# Interface mutations in a minibinder against a MerR family regulator

The starting design is a 76-residue minibinder that rests its second and third helices against a MerR family transcriptional regulator from Castellaniella.

Target sequence: MNIGRAAKLAGVNVETIRYYQRRGLVAVPVKPLGSHRHYSQDVVERIRFIKQAQAWGFSLDEIILLLQPPQVVQCVQVQELVQEKIQVLRSRMRDLSRMVRGLESLLEECRGQPSCAQCPLRAYACCRTLNILVPPA

Starting binder sequence: GKNSKGYKIMLKIIKIGKEILKKVKNLKELDKARSALYKALDFYYKKGLLSDDEADELDYVIQQRTKEVEKKLKKQ

Modelled complex:
């Protein structure tokens, strides 16, 4: 398949495929005389993996390690890298939960002040004398 | 075909790309130009306004021209 078809099947832009190639994650196929570069299904699956690993927060350098065969990078090394990423994701989940609770508290405070018309989210000019707006955590 | 709307779009992007790439002075400007040309390719291809062959040809031309410019800039 050509690069445009490979991009569509992988759910990325052509620009993204070229970026991965410049970074050494995806091979540039040989261009046959009088034809286009052929991208295999294996290349599409490789691009899908790289895209998913980036969504999980892996850097491209870390993804290069994940793509190595077990003779070069041992399974224990991969497991350690993945475990570290799990811990980062769990920490982000805790942060997001704290942010949601903070916004819920601000929204409830705004609903409890109908005569003010200036909930903490909107009311800087009205809250000028309060000196304190507590930002969501 | 060579008279299709997609073929004319491809030639226009190639022409504009040639003009932009002539003015590139460093690798940072080259990266911006490359990105702009690929964004144009992706935009028209996703709209169905470029055929698979036209997108492939446009990709090849962008690749070759940006590689030539990169080589010249690294010689400085």
């Amino acid at each position: 398949m050509n690069i445009g078809r490979a991009a569509k099947l992988a759910g990325v832009n052509v620009e993204t495929i070229r970026y991965y190639q410049r970074r050494g994650l995806v091979a540039v196929p040989v261009k046959p005389l009088g034809s286009h570069r052929h991208y295999s299904q294996d290349v599409v699956e490789r691009i899908r993996f790289i895209k998913q690993a980036q969504a999980w927060g892996f850097s491209l350098d870390e993804i290069i390690l994940l793509l190595q065969p077990p003779q070069v990078v041992q399974c224990v090394q991969v497991q350690e890298l993945v475990q570290e990423k799990i811990q980062v994701l769990r920490s982000r989940m805790r942060d997001l939960s704290r942010m949601v609770r903070g916004l819920e508290s601000l929204l409830e405070e705004c609903r409890g002040q109908p005569s003010c018309a200036q909930c903490p989210l909107r009311a800087y000019a009205c809250c000028r004398t309060l000196n304190i707006l507590v930002p969501p955590a | 075909g060579k008279n299709s709307k997609g073929y004319k779009i491809m030639l226009k992007i190639i022409k504009i790309g040639k003009e932009i790439l002539k003015k590139v002075k460093n690798l940072k400007e080259l990266d911006k130009a490359r990105s702009a040309l690929y964004k144009a390719l992706d935009f028209y291809y996703k709209k169905g306004l470029l055929s698979d062959d036209e997108a492939d040809e446009l990709d090849y031309v962008i690749q070759q021209r940006t590689k030539e410019v990169e080589k010249k800039l690294k010689k400085q």

Along binder helix 2, Y38, L41 and D42 gather around target V14, while Y45 lies against target G4. Along helix 3, D52 and D56 meet target N2, D59 forms a salt bridge with target R18, and Y60 reaches target K31. All structures are predicted, and every judgement of binding is computed from them rather than measured. Each variant is made from the best design so far, called the baseline.

## 1. D52H

Binder D52, on helix 3, lies against target N2 and hydrogen-bonds to it through its own backbone. Versus the baseline, the D52H variant is predicted to be the weaker binder. It cannot be placed reliably on the target. A backbone bond needs no particular side chain, so the cause may be the bulk of the ring or the loss of negative charge.

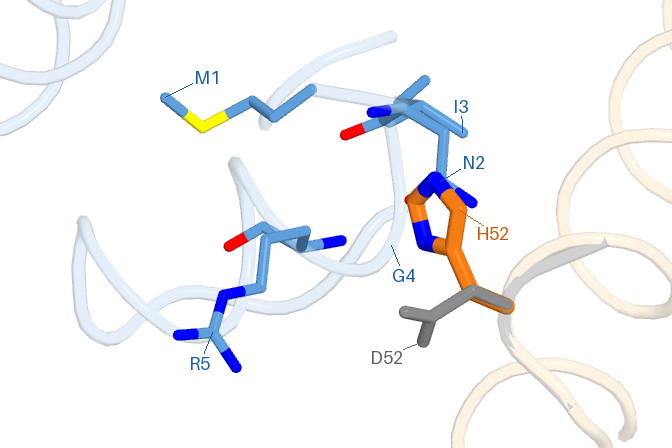
D52H overlaid on the baseline pose near target N2 and R5, with the old side chain gray, the new one orange and target residues blue. Each close-up shows one of several predicted models, with close polar atoms joined by dashes; the text follows the consensus of the predictions, so the two can differ.

## 2. L41V

L41, on helix 2, makes a hydrophobic contact with target V14. The binder is changed by L41V, and what follows is a predicted impairment of binding. The resulting pose is uncertain. Valine is shorter and less favorable in a helix, so it may fall short of V14 or unsettle helix 2.

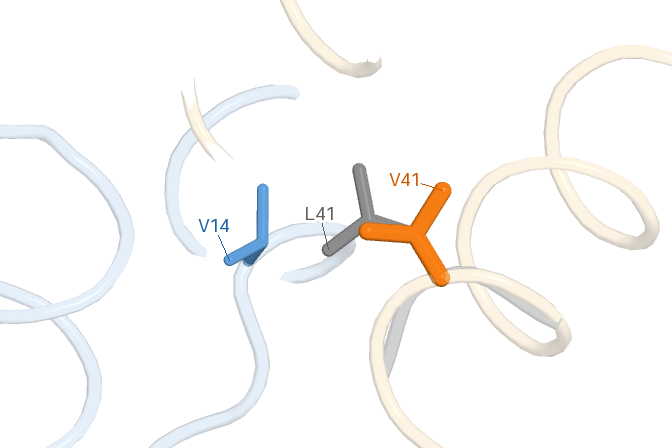
L41V overlaid on the baseline pose beside target V14.

## 3. Q63Y

Binder Q63, on helix 3, rests against target R18. Introduced into the binder, Q63Y gives an improved predicted affinity. The tyrosine keeps the R18 contact and also reaches V28 in a target loop, probably because its ring offers a broader packing surface. This variant becomes the baseline.

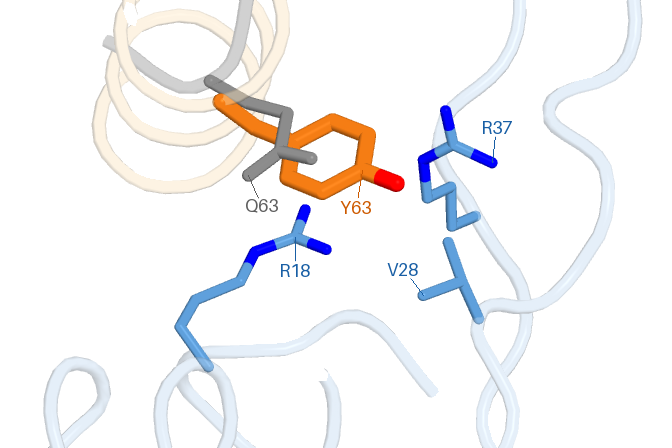
Q63Y with target R18, V28 and R37.

## 4. D59H

Binder D59 touches target I3 and pairs with the positive charge of R18. Once D59H is introduced, the modelled interaction weakens sharply. No dependable pose emerges, but a mostly neutral histidine would be unlikely to replace the salt bridge, and its ring may crowd the site.

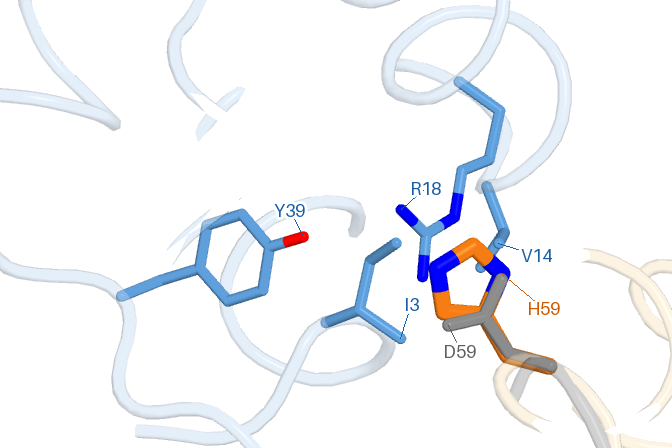
D59H overlaid on the baseline pose among target I3, V14 and R18.

## 5. Y38H/D52Q

Binder Y38 lies across target V14, E15 and R18, while D52 makes its backbone hydrogen bond to N2. In the Y38H/D52Q variant, the binder's hold on the target is predicted to be much weaker. Its placement is unresolved. Histidine may cover the target helix less well and glutamine removes a charge, but their effects cannot be separated.

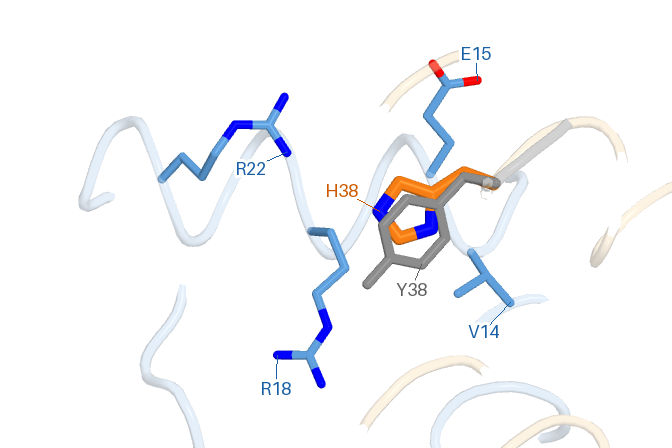
Y38H overlaid on the baseline pose against target V14, E15 and R18.

## 6. D52N/Q64P

On binder helix 3, D52 bonds to target N2, whereas Q64 only grazes R37. Following D52N/Q64P, the complex shows severely impaired binding in the prediction. The model offers no trustworthy contacts. Proline lacks the amide hydrogen that a helix needs and could distort helix 3, although losing the charge at position 52 may also contribute.

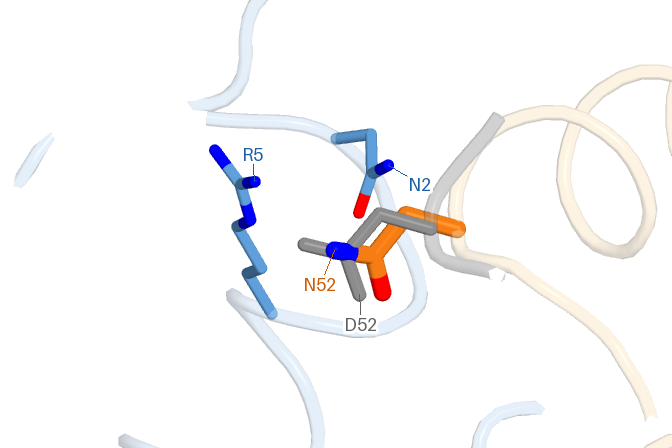
D52N with target N2 and R5.

## 7. L49Y/Y60E

L49 sits in a binder loop without a lasting target contact, and Y60 leans on target K31. Versus the baseline, the L49Y/Y60E variant is predicted to be by far the stronger binder.

E60 retains the K31 contact and adds a salt bridge to target R37, while Y49 still makes no consistent contact. Elsewhere, binder D52 gains packing and a salt bridge with target R5, and D59 reaches V14. An acid suits this pair of basic loop residues, making E60 the likelier cause, although it is not tested alone. Both mutations join Q63Y in the baseline.

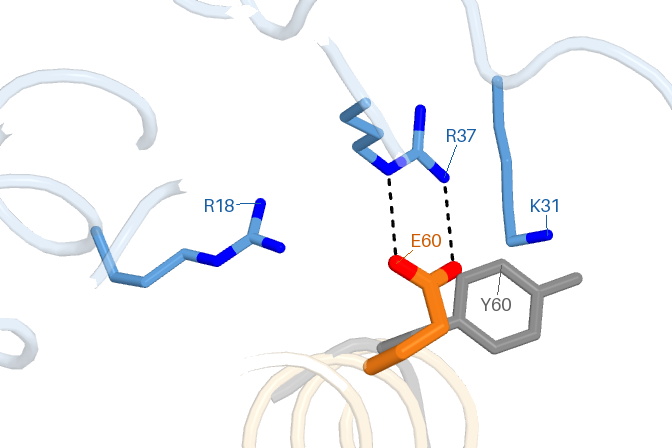
Y60E with target R18, K31 and R37.

## 8. Y45Q/E60Y

Binder Y45 lies against target G4 and K8 and hydrogen-bonds to the backbone of G4 and R5; E60 engages K31 and R37. The binder is changed by Y45Q/E60Y, and the computed result is a large impairment of binding. No reliable arrangement is found. Restoring tyrosine at position 60 removes the charge that pairs with R37, and losing the ring at position 45 plausibly adds to the cost.

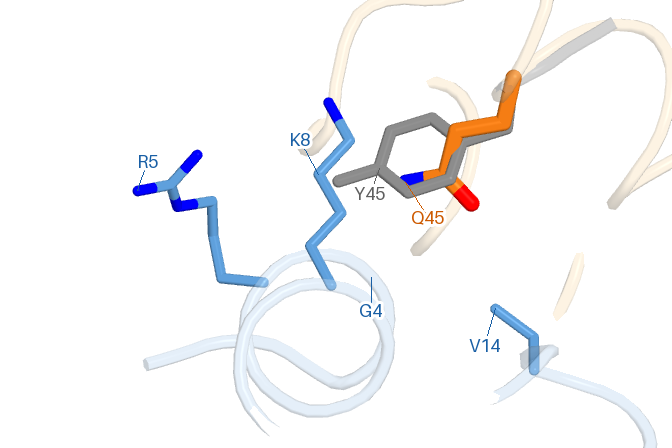
Y45Q overlaid on the baseline pose near target G4, R5 and K8.

## 9. Y45K/D59W

Binder Y45 covers target G4 and K8, and D59 sits against I3 and V14 while pairing with R18. Introduced together, Y45K/D59W give a predicted affinity that is badly compromised. The new contacts are uncertain, and either mutation could be responsible. Lysine brings positive charge near target R5 and K8, while tryptophan puts a bulky neutral ring in place of a small acid.

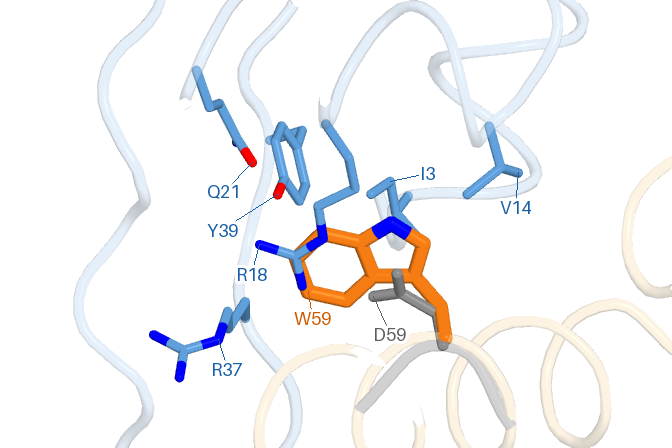
D59W overlaid on the baseline pose among target I3, V14, R18 and R37.

## 10. S35N/K39R

On binder helix 2, S35 hydrogen-bonds to target E15, which K39 only brushes. Once S35N/K39R is introduced, the predicted interaction weakens. N35 loses the hydrogen bond and scarcely meets E15, R39 has no persistent partner, and binder D52 loses its contacts with target R5. Asparagine may have the wrong geometry for the bond that serine makes, though this pair alone cannot establish that.

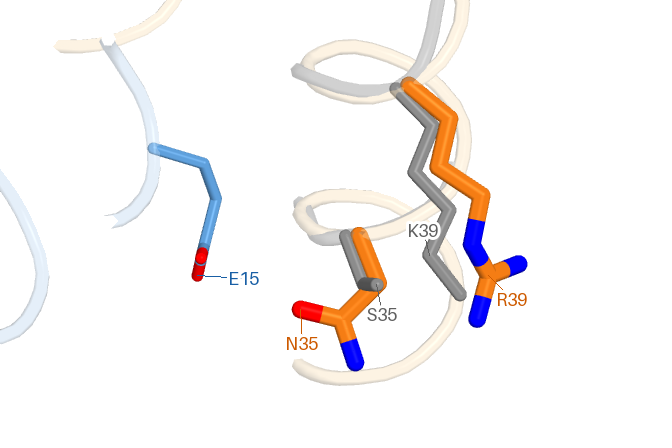
S35N/K39R beside target E15.

## 11. Y45F

Binder Y45 combines packing against target G4 and K8 with hydrogen bonds to the target backbone. In the Y45F variant, the binder's modelled hold is essentially unchanged. F45 loses those bonds but keeps the packing and adds target V14. Binder D52 gives up its R5 salt bridge and meets K8, while D53 and D56 gain hydrogen bonds to target N2 and the I3 backbone, respectively. The hydroxyl appears dispensable, perhaps because these adjustments compensate. The baseline retains Y45.

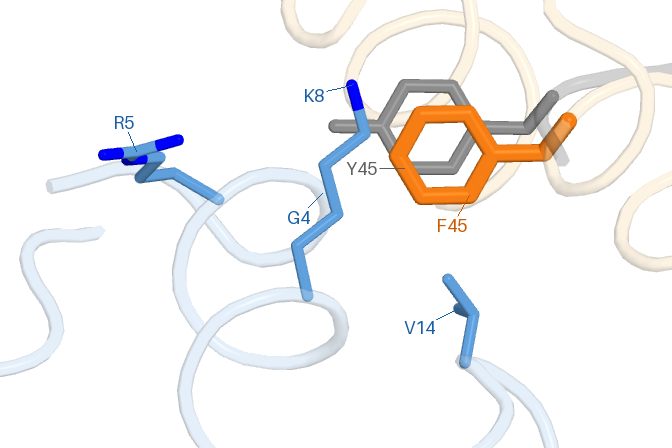
Y45F with target G4, R5, K8 and V14.

## 12. D53L

Binder D53, on helix 3, makes only glancing contact with target N2. Following D53L, the complex shows about the same predicted binding. Leucine merely skims target N2 and H36, suggesting that the position is too peripheral for this change in chemistry to matter. The mutation is not carried forward.

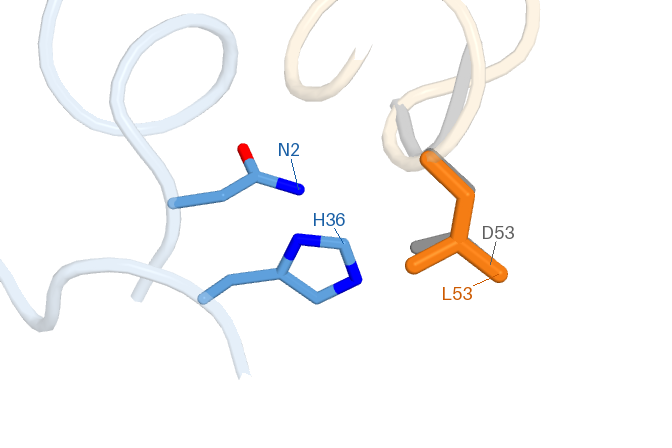
D53L with target N2 and H36.

## 13. L41Q/Y45Q

Binder L41 contacts target V14, and Y45 engages G4, R5 and K8. Versus the baseline, the L41Q/Y45Q variant is expected to be the weaker binder. Q41 still meets V14, but Q45 only grazes G4 and V14. Binder D42 also loses its V14 packing and its bonds to the backbone of V14 and E15. New contacts from binder D52, D53 and D56 apparently fail to offset a looser helix 2.

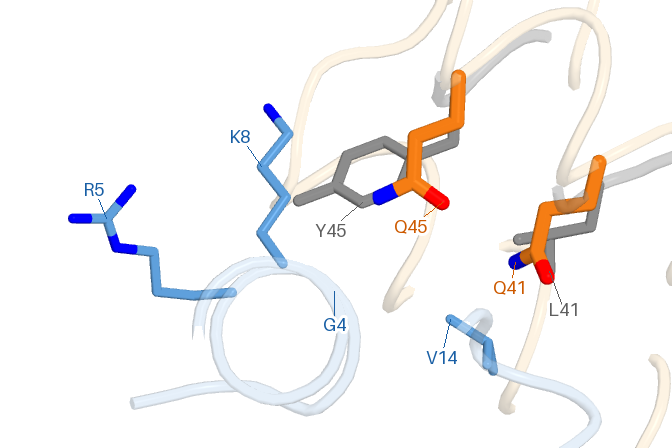
L41Q/Y45Q with target G4, R5, K8 and V14.

## 14. Y38D

The ring of binder Y38 spans target V14, E15 and R18. The binder is changed by Y38D, and what follows is a severe loss of predicted binding. Aspartate still touches V14 and E15 but no longer reaches R18. Despite some new packing nearby, binder D42 and Y45 lose their bonds to the backbone of E15 and G4, respectively. A short acid probably supplies too little surface, and it may also repel E15.

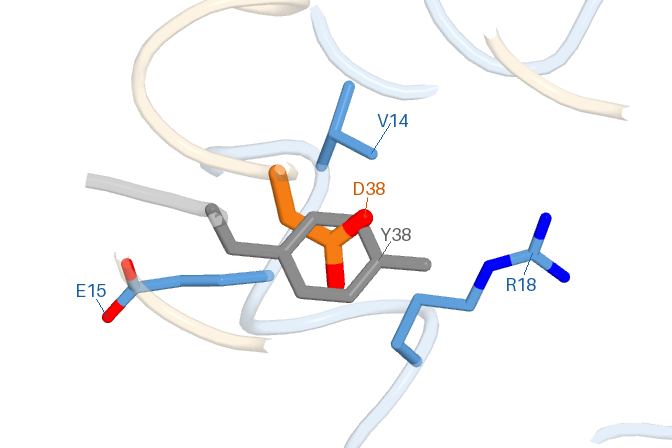
Y38D with target V14, E15 and R18.

## 15. K39R

Binder K39 lies just within reach of target E15. Introduced alone, K39R gives a computed affinity that is roughly conserved, and the baseline stays as it is. Arginine makes the same marginal contact, while the salt bridge from binder D52 to target R5 disappears without evident cost. This points to S35N as the likely source of the loss in variant 10.

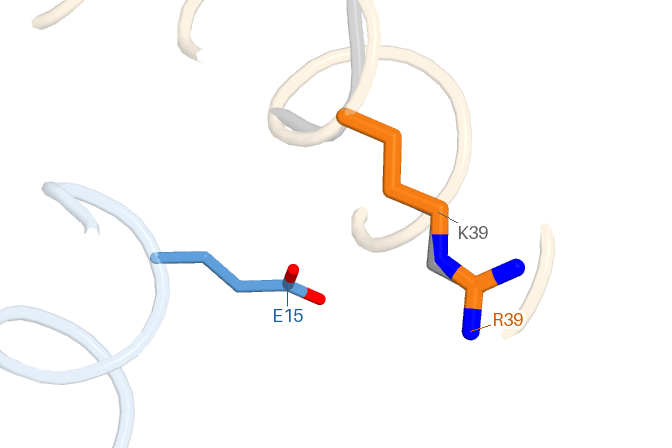
K39R beside target E15.

## 16. D59E

Binder D59 fits against target I3 and V14 and forms the salt bridge to R18. Once D59E is introduced, the modelled interaction weakens. Glutamate preserves these contacts, but on helix 2 the binder loses the S35 bond to E15, the L41 contact with V14 and the D42 contact with N13. The extra methylene may push the binder out of its seat, implying that length matters here as well as charge.

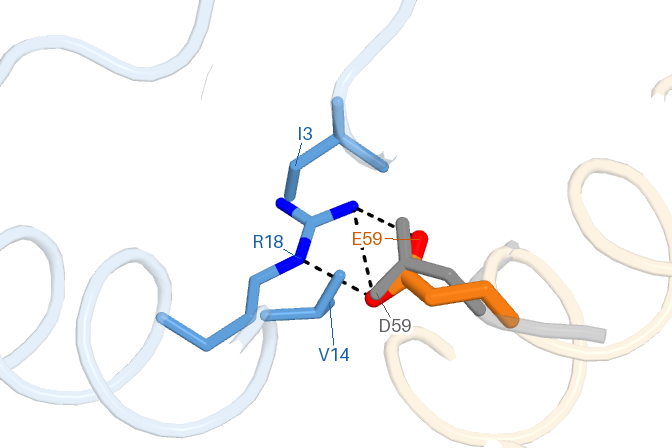
D59E with target I3, V14 and R18.

## 17. K39T

Binder K39 has only its slight contact with target E15. In the K39T variant, the binder's hold is predicted to be weaker. Threonine brushes E15 too, so the contacts do not explain the result. Since arginine is tolerated, a positive charge near E15 or a side chain that favors a helix may be useful.

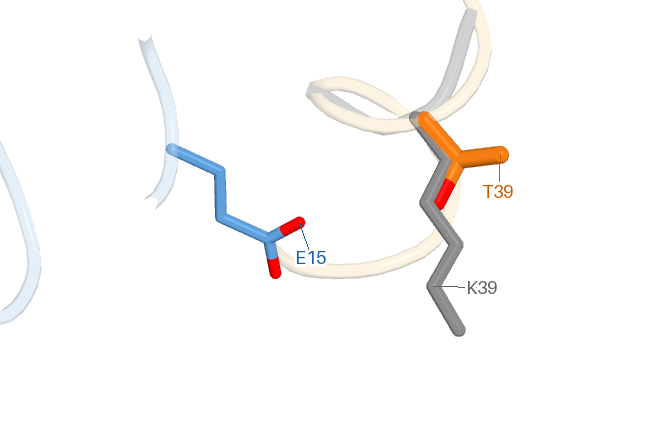
K39T beside target E15.

## 18. Y45E/E60Q

Binder Y45 rests on target G4 and K8, while E60 touches K31 and pairs with R37. Following Y45E/E60Q, the complex shows greatly impaired predicted binding. Its geometry cannot be assigned with confidence. Losing both the ring and the charge at position 60 presumably outweighs any attraction between E45 and target R5 or K8.

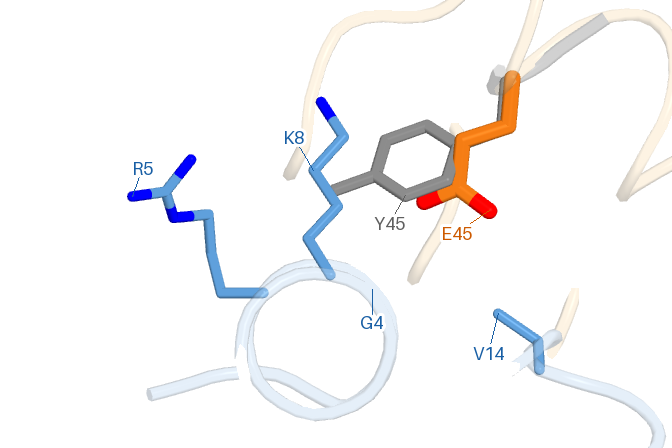
Y45E overlaid on the baseline pose near target G4, R5 and K8.

## 19. D42K/E60Q

Binder D42 contacts target N13 and V14 and hydrogen-bonds to the backbone of V14 and E15, despite the like charge of E15 nearby; E60 pairs with R37. Versus the baseline, the D42K/E60Q variant is predicted to be a much weaker binder. No convincing pose is obtained. Lysine might attract E15, but it cannot accept hydrogen bonds from backbone amides as aspartate does. Neutralizing E60 may also account for some or much of the loss.

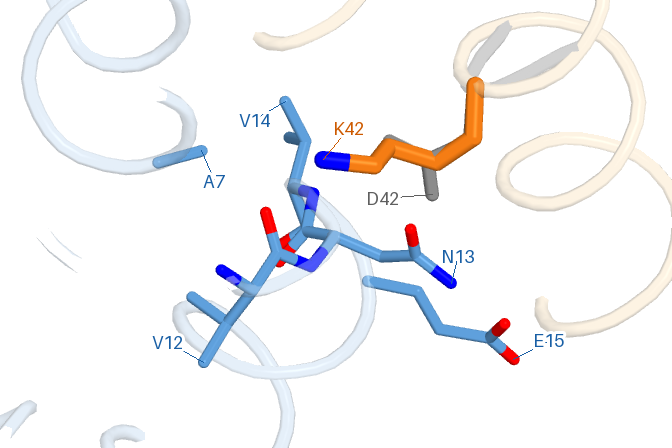
D42K overlaid on the baseline pose near target N13, V14 and E15.

## The resulting design and the target's preferences

The best design overall is variant 7, which carries L49Y/Y60E/Q63Y. It is predicted to bind far better than the starting design, and its interface is modelled with confidence.

Final binder sequence: GKNSKGYKIMLKIIKIGKEILKKVKNLKELDKARSALYKALDFYYKKGYLSDDEADELDEVIYQRTKEVEKKLKKQ

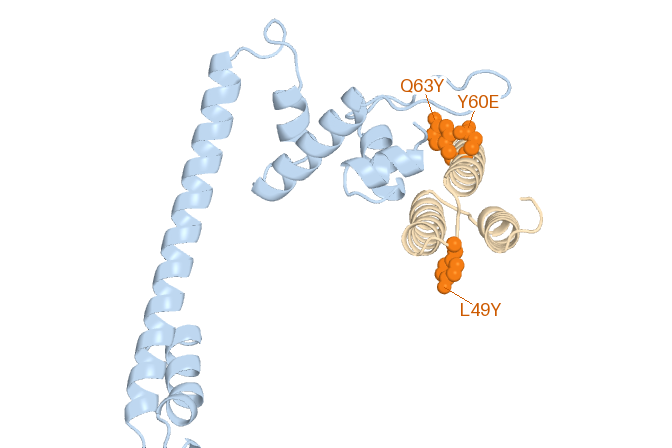
The final complex, with the target pale blue, the binder pale orange and the side chains of L49Y/Y60E/Q63Y as orange spheres.

On binder helix 3, the predictions favor acids facing the target's arginines: a short aspartate at 59 for R18, a glutamate at 60 for R37, and retention of D52 near N2 and R5, although its salt bridge appears dispensable. A tyrosine at 63 extends the packing from R18 to V28.

On helix 2, they favor tyrosine at 38 across target V14, E15 and R18, leucine at 41 against V14, and tyrosine or phenylalanine at 45 over G4 and K8. The small hydrogen-bonding residues S35 and D42 also seem worth keeping, though that evidence comes from paired mutations.

At the margins, position 53 tolerates leucine, and position 39 accepts arginine but does less well with threonine. The predictions argue against shrinking the packing residues or making them polar, removing the acids that engage the target, lengthening the side chain at 59 even with its charge intact, and, more tentatively, placing proline within helix 3.